# An antibody Fv against a glucose-like PTS IIB component

A lysine stands out among acidic side chains near the end of the target's last helix, and the starting antibody gathers its heavy-chain loops around it. The target is the glucose-like IIB component of a PTS system from Actinomycetes, possibly one domain of a longer protein. All structures and outcomes here come from computation, not experiment.

Target sequence: MQMPDPHAIMQALGGRDNIVSIVGCITRVRVEVADPSAVSDSGLRCDGVVGVVRSGKVVQVVIGPSADELAEQLNDLEKDK

Starting Fv: VH: QVQLQQSGADLVRPGASVKLSCTASGFTITDYNMHWVKQRPEQGLEWIGRIDPKNGQTKYAPKFQDKATLTADTSSNTAYLQLSSLTSEDTAVYYCGRFGQRASWGQGTTLTVSS VL: DIVMTQSQKLMSTSVGDRVSITCKASQIIGKMVAWYQQKPGQSPKPLIYLASTRHTGVPDRFTGSGSGTDFTLTINNVQSDDLADYFCLQSFTSPYTFGAGTKLELK

Predicted complex (target, then binder):
Amino acid sequence: MQMPDPHAIMQALGGRDNIVSIVGCITRVRVEVADPSAVSDSGLRCDGVVGVVRSGKVVQVVIGPSADELAEQLNDLEKDK
Amino acid sequence: QVQLQQSGADLVRPGASVKLSCTASGFTITDYNMHWVKQRPEQGLEWIGRIDPKNGQTKYAPKFQDKATLTADTSSNTAYLQLSSLTSEDTAVYYCGRFGQRASWGQGTTLTVSS
Amino acid sequence: DIVMTQSQKLMSTSVGDRVSITCKASQIIGKMVAWYQQKPGQSPKPLIYLASTRHTGVPDRFTGSGSGTDFTLTINNVQSDDLADYFCLQSFTSPYTFGAGTKLELK
Repeated sequence: MQMPDPHAIMQALGGRDNIVSIVGCITRVRVEVADPSAVSDSGLRCDGVVGVVRSGKVVQVVIGPSADELAEQLNDLEKDK
Repeated sequence: QVQLQQSGADLVRPGASVKLSCTASGFTITDYNMHWVKQRPEQGLEWIGRIDPKNGQTKYAPKFQDKATLTADTSSNTAYLQLSSLTSEDTAVYYCGRFGQRASWGQGTTLTVSS
Repeated sequence: DIVMTQSQKLMSTSVGDRVSITCKASQIIGKMVAWYQQKPGQSPKPLIYLASTRHTGVPDRFTGSGSGTDFTLTINNVQSDDLADYFCLQSFTSPYTFGAGTKLELK
């Protein structure tokens, strides 16, 4: 329904400096982070997020059909420092 | 001190192409998206697009998809806007810049398209 | 495309007044709004990013507020140096779009 606030997602991922890569995958945004301990699970579970899947340095944020759009917005936010 | 120095004013004929430059000092352009904006007198600002100079990836507003080409030369720390098939509607001031917390804009380049 | 509407094109004020300039987005955009000041013959100057955070060097009499669709730039204790055009920018989704601007003049 409503896409999550990309700034809130970025903060929950530990901020711009914690991001290694961000890729959209159909219904998920797949993020590789530098320091997984800086990621806030509670911050990621905001309006528009269906689920969160974590494994090591990889965080997948499940949002549904707008995943590519969110990934683009997060990449732009990371590069518009 | 951060600065974006844009190329000088240009007068060109309809149908020609032009390449406007934007050279950064005080930061490395590969760390940022570089945006381009068009402003016509007494009109609002129009976002043309942006380039990520690290990998060359671009995004354009649909209005400019067939008009503008964004490139970057990381060795000279310079971003470029090429405008093709010029018409009088392309007469404007063109800005380059960074957006976000580190927002910084160049001084603008005035382009005049006249027969 | 997201339309950013600044309903007031021209505002007249006096030194010392409080002025509020509004910007309404055609859809929910969170806080992905910036405010710019532009004086004649100059490039735009960043004032506010993320709806409410002042850019470095911007006097604290400039404040931004809002979230969702309705955003406001408030200028407290207006100075003669504040005569300019003011416009919002959304950076929520491409294409990024600007408001048409609000011109601030002194009475």

Binder residues carry H: for the heavy chain or L: for the light chain, and numbering is sequential along each chain. Residues without a prefix, such as the histidine H7, belong to the target.

That lysine, K79, starts out in contact with H:T30, H:N33 and H:D52. The acidic E69, E72, D76 and D80 meet polar and basic binder residues, while CDR-H3 holds the terminal K81. The light chain also reaches the target's N-terminal end. Each step mutates the running best and is compared with it.

## 1. H:T30E

H:T30, in CDR-H1, makes a backbone hydrogen bond to K79. With glutamate here, predicted binding stays about the same, and the mutation is dropped. The bond survives, as suits a main-chain contact, but the new acid forms no salt bridge. H:K54 also comes close to the like-charged K79.

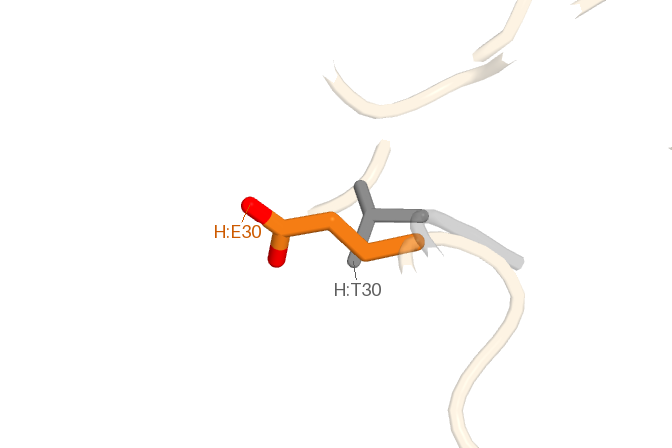
Close-up of H:T30E with the old side chain gray and the new one orange; target residues, blue in these views, are too distant to appear here. Each close-up shows one of several predicted models, with close polar atoms joined by dashes; a bond that most other predictions lack is treated as absent in the text.

## 2. H:D31S

The neighbouring H:D31 only grazes K79 and K81. Serine leaves the modelled interaction essentially unchanged and is not kept. It grazes the same lysines, so the charge here seems to matter little. Elsewhere, L:F92 loses contact with M3.

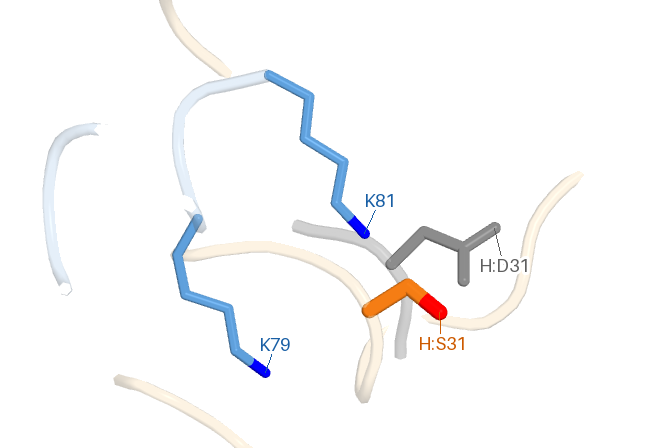
H:D31S with target K79 and K81.

## 3. H:G100K

H:G100, in CDR-H3, lies at the fringe of D80 and K81. Lysine is predicted to weaken binding, so glycine stays. The variant cannot be placed reliably on the target. The loop may need glycine's flexibility or small size, but there are no contacts to confirm this.

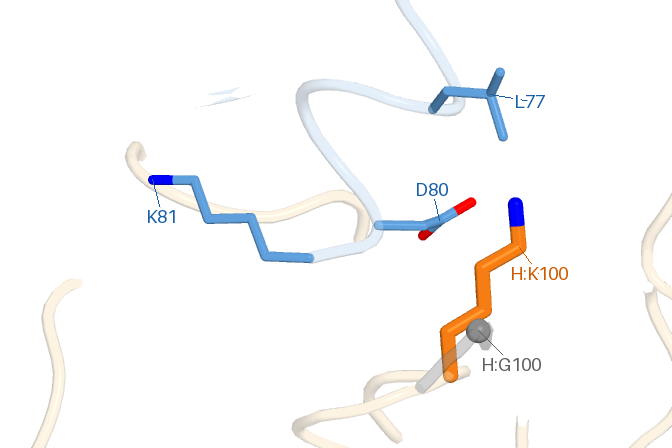
H:G100K with target L77, D80 and K81.

## 4. H:Y32D

H:Y32, in CDR-H1, rests against K81. With aspartate in its place, the modelled interaction gets much stronger, and this becomes the running best.

The aspartate itself only brushes K79, but the whole pose shifts. H:N33 gains a hydrogen bond and close contact with D80. The backbone bonds from H:T30 and H:N33 to K79 disappear, L:L50 leaves H7, and H:K54 approaches K79. Removing the ring probably lets the Fv settle differently, perhaps helped by a negative charge near the target's lysines.

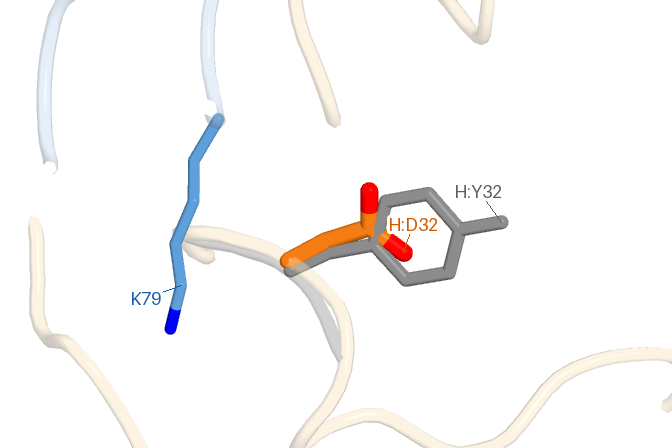
H:Y32D with target K79, the old binder laid onto the new pose.

## 5. L:F92W

In the shifted pose, L:F92 of CDR-L3 lies against H7 and hydrogen-bonds to it through the backbone. The tryptophan variant is expected to bind about equally well, and phenylalanine stays. Both contacts persist, suggesting that the larger ring fits but adds nothing.

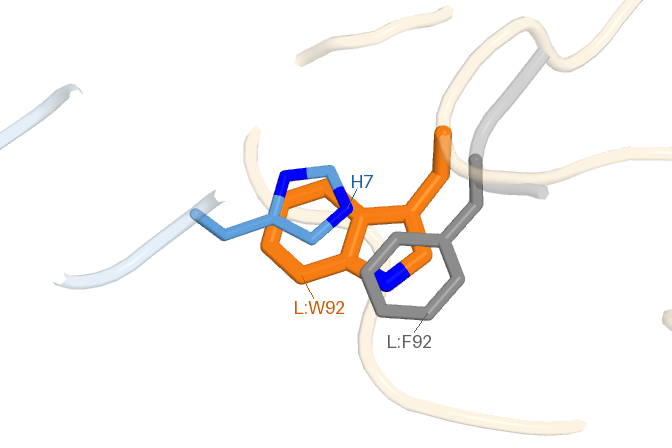
L:F92W with target H7.

## 6. H:D32Y and H:Q101S

H:D32 sits at the edge of K79, and H:Q101 in CDR-H3 has only slight contact with K81. Together, the mutations are predicted to weaken binding sharply, and both are discarded. No trustworthy pose emerges. Restoring the tyrosine plausibly undoes step 4, though the serine's share cannot be separated.

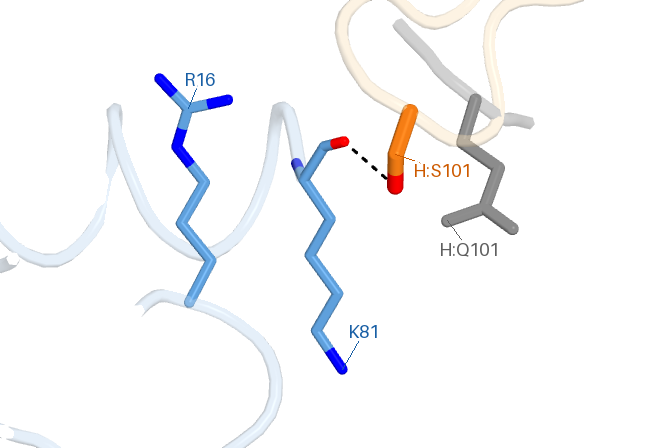
H:Q101S with target R16 and K81.

## 7. H:Q101R and L:Y96R

H:Q101 skims K81, while L:Y96 in CDR-L3 hydrogen-bonds to D80. The double arginine variant is expected to be a much weaker binder and is set aside. Its placement is uncertain, and neither mutation can be blamed alone. Evidently an acidic target does not welcome positive charge everywhere.

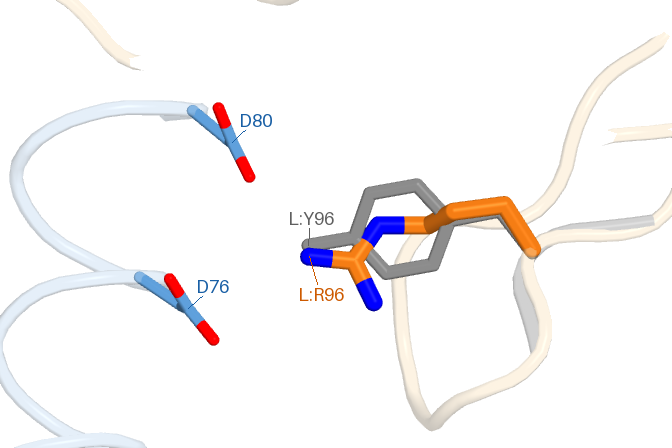
L:Y96R with target D76 and D80, the variant laid onto the earlier design's pose.

## 8. H:K59R and L:F92Y

H:K59, in CDR-H2, now forms a salt bridge with D76, and L:F92 lies against H7. The pair is predicted to strengthen binding, and both mutations enter the running best.

H:R59 bridges to E69 and E72 instead of D76, its broad guanidinium group suiting acids a helical turn apart. L:Y92 keeps the phenylalanine's contacts, while H:N33 sits less snugly against D80. The new salt bridges are a plausible cause, but neither mutation is tested alone.

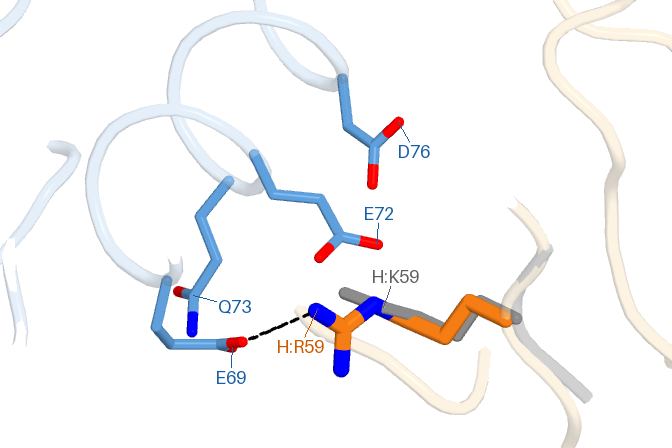
H:K59R with target E69, E72, Q73 and D76.

## 9. H:R59F

Phenylalanine replaces the arginine that pairs with E69 and E72. The modelled interaction gets far weaker, so arginine stays. The ring finds no stable partner, and closer contact between L:Y96 and D80 does not compensate. The lost charge pairing is the likely cause.

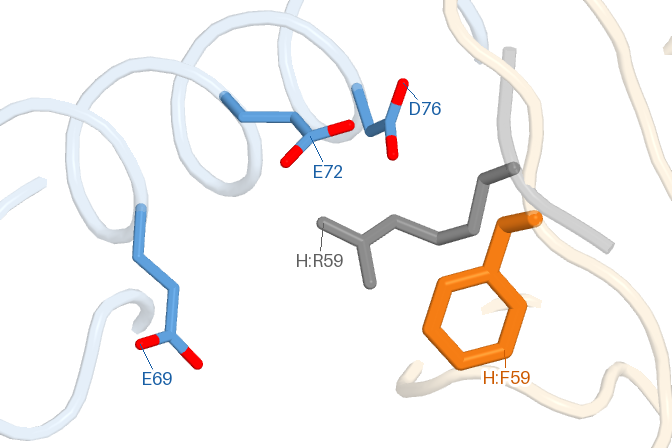
H:R59F with target E69, E72 and D76.

## 10. H:R59Y

The same bridging arginine becomes tyrosine, a ring able to donate a hydrogen bond. Predicted binding falls steeply, and the mutation is rejected. Tyrosine makes no lasting target contact, and L:Y96 again moves against D80. A hydroxyl apparently cannot replace a flexible cation beside these glutamates.

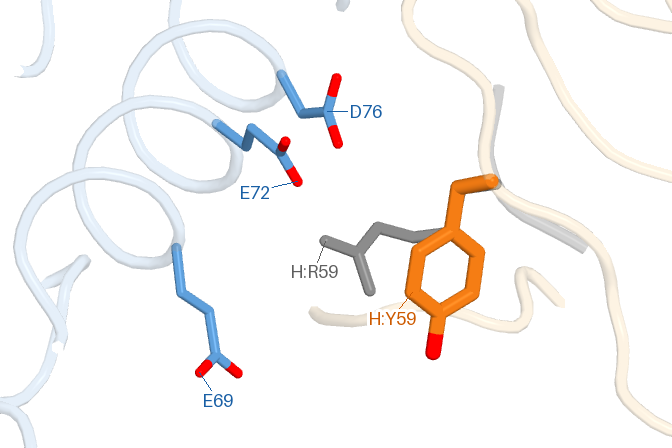
H:R59Y with target E69, E72 and D76.

## 11. H:R50H

H:R50, also in CDR-H2, forms salt bridges with E72 and D76. Histidine is expected to give a far weaker binder and is not adopted.

The shorter, mostly neutral side chain manages only a hydrogen bond to D76. H:R59 picks up a bridge to D76 and H:T30 regains its bond to K79, but H:N33 and L:Y96 lose their hydrogen bonds to D80. H:R50 thus seems to steady the wider interface as well as supply charge.

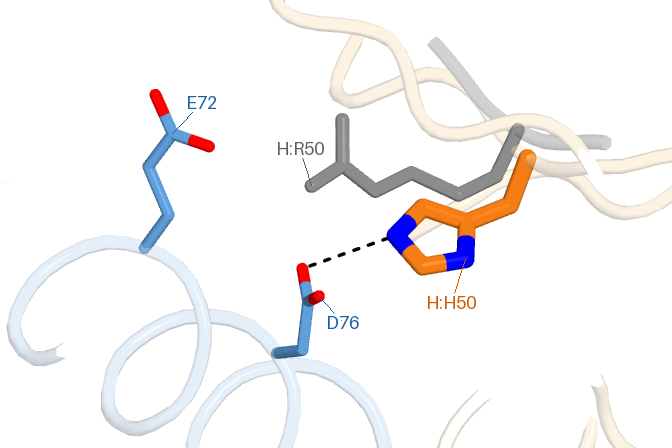
H:R50H with target E72 and D76.

## 12. L:Y96K

Lysine replaces the tyrosine that hydrogen-bonds to D80. This is predicted to weaken binding greatly, and tyrosine is retained. Despite its complementary charge, the lysine holds no steady contact. H:T30 bonds to K79 and H:N33 presses closer to D80, without making up the loss. The rigid ring probably positions a donor in a way lysine cannot.

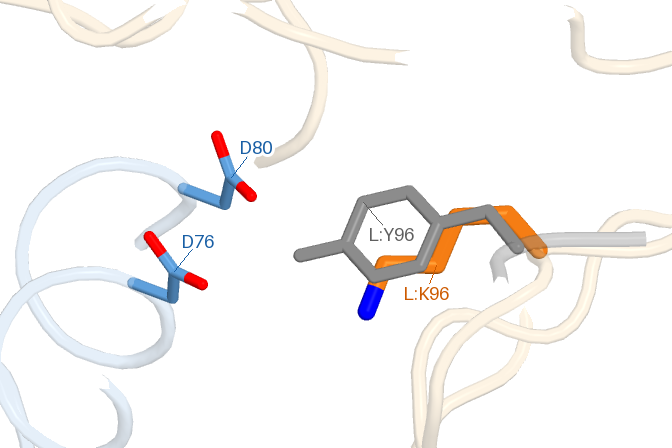
L:Y96K with target D76 and D80.

## 13. H:D32Y and L:Y92F

Both positions revert to their starting residues, from an H:D32 that brushes K79 and an L:Y92 that holds H7. The modelled interaction gets much weaker, and neither reversion is kept.

H:Y32 hardly reaches K79, and L:F92 leaves H7 for a glancing contact with D5. The original backbone bonds to K79 return, while H:N33 and L:Y96 lose their bonds to D80. This resembles a reversal of step 4 and points toward H:Y32, although the two effects are not separated.

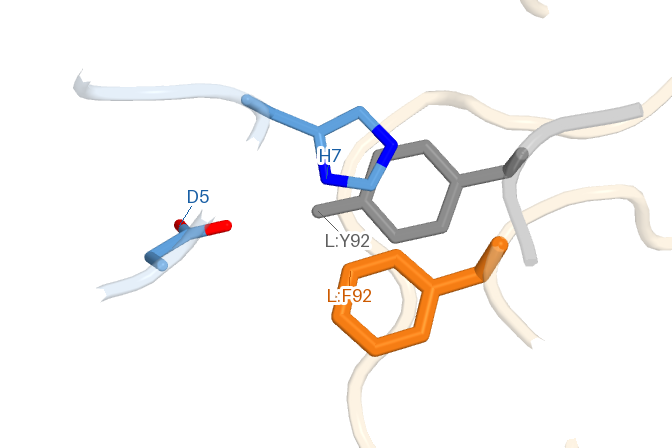
L:Y92F with target D5 and H7.

## 14. L:Y92L

L:Y92 meets H7 through both side chain and backbone. With leucine, the design is expected to be a much weaker binder, so tyrosine stays. Leucine still touches H7 but loses the backbone hydrogen bond, and H:N33 moves closer to D80. Since phenylalanine, tryptophan and tyrosine can all support that bond, a flat ring may help seat the loop against the histidine.

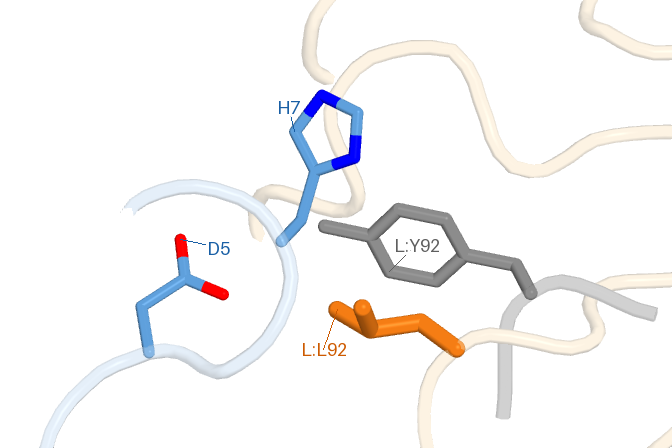
L:Y92L with target D5 and H7.

## 15. H:N33Y and L:L50V

H:N33 hydrogen-bonds to D76 and D80 and rests on K79, while L:L50 in CDR-L2 just reaches R16. A large drop in binding is predicted, and the pair is dropped. No dependable pose is found. Crowding at the asparagine's central position is a reasonable suspicion, but valine may contribute too.

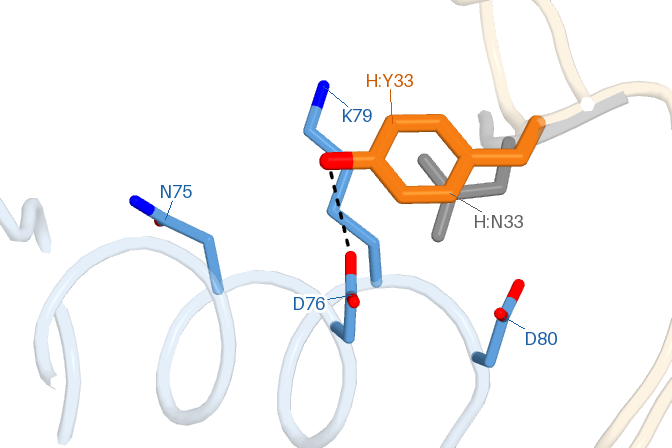
H:N33Y with target N75, D76, K79 and D80.

## 16. H:N33R and L:Y92F

These mutations alter the asparagine between D76 and D80 and the tyrosine against H7. They are predicted to weaken binding severely, and the running best stands. Again the pose is unresolved. Phenylalanine was tolerated at L:92 earlier, so suspicion falls on arginine, which may be too long or too near K79, though it is not tested alone.

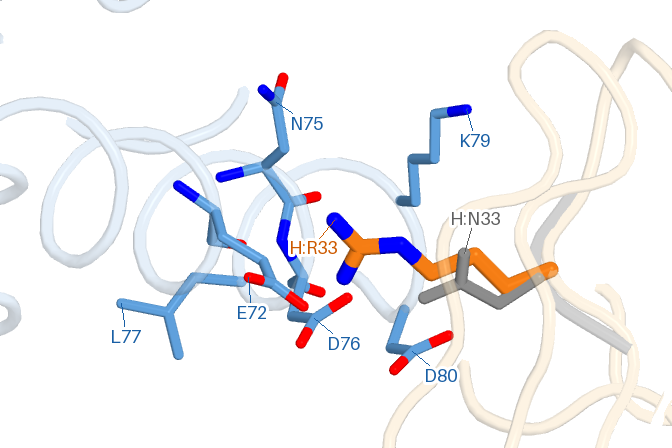
H:N33R with target E72, N75, D76, L77, K79 and D80, the variant laid onto the earlier design's pose.

## 17. L:L50D

L:L50 makes only marginal contact with R16. With aspartate, the modelled interaction gets stronger, and the mutation joins the running best. L:D50 forms a salt bridge with R16, and L:M32 in CDR-L1 comes to rest on L77. The gain probably comes from giving the arginine a charged partner, perhaps aided by the new hydrophobic contact.

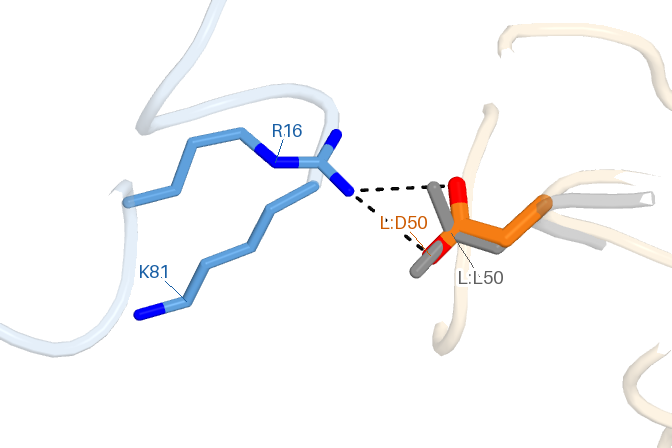
L:L50D with target R16 and K81.

## 18. L:S91T

L:S91, in CDR-L3, lies at the margin of L77. Threonine makes little difference to predicted binding, and serine stays. The contact remains slight, so the added methyl appears to find nothing to fill.

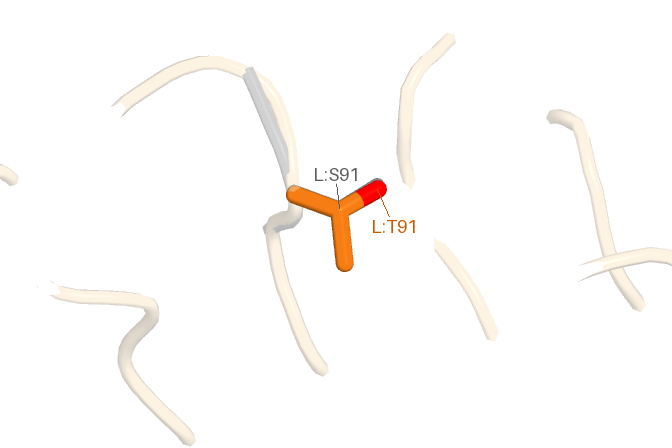
L:S91T, with no target residue near enough to be drawn.

## The overall best design

The design from step 17 is the overall best, carrying H:Y32D, H:K59R, L:L50D and L:F92Y. It is expected to be a much stronger binder than the start, and its interface is modelled with confidence.

Final Fv: VH: QVQLQQSGADLVRPGASVKLSCTASGFTITDDNMHWVKQRPEQGLEWIGRIDPKNGQTRYAPKFQDKATLTADTSSNTAYLQLSSLTSEDTAVYYCGRFGQRASWGQGTTLTVSS VL: DIVMTQSQKLMSTSVGDRVSITCKASQIIGKMVAWYQQKPGQSPKPLIYDASTRHTGVPDRFTGSGSGTDFTLTINNVQSDDLADYFCLQSYTSPYTFGAGTKLELK

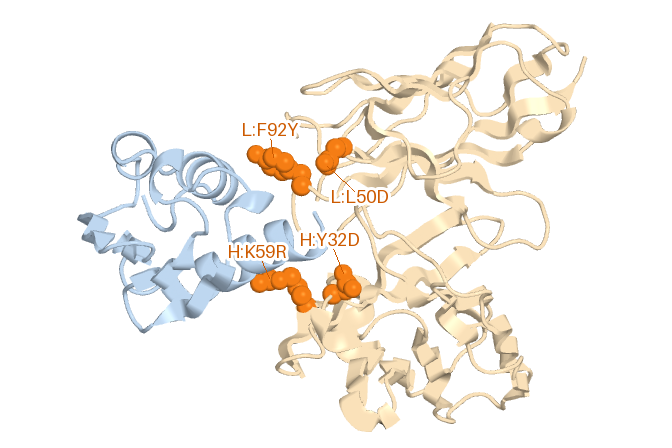
The final complex, with the target pale blue, the binder pale orange and the side chains that differ from the start as orange spheres.

## What the target wants

The predictions favor long, positive side chains along the acidic helix, with H:R59 facing E69 and E72, and H:R50 facing E72 and D76. Farther along, they favor well-placed hydrogen-bond donors: the compact H:N33 at D76 and D80, and H:H35 and L:Y96 at D80.

The target's basic residues take acids, with H:D52 at K79 and L:D50 at R16, while H:Q101 holds K81 through the backbone. H7 favors an aromatic ring at L:92, and L:M32 lies against both H7 and L77. At H:32, aspartate is preferred to tyrosine, apparently for the pose it allows.

The predictions argue against rings in place of the CDR-H2 arginines, leucine at L:92, and lysine at L:96 or H:100. Large residues at H:33 are also suspect, though tried only alongside other mutations. The changes tried at H:30, H:31 and L:91 offer little either way.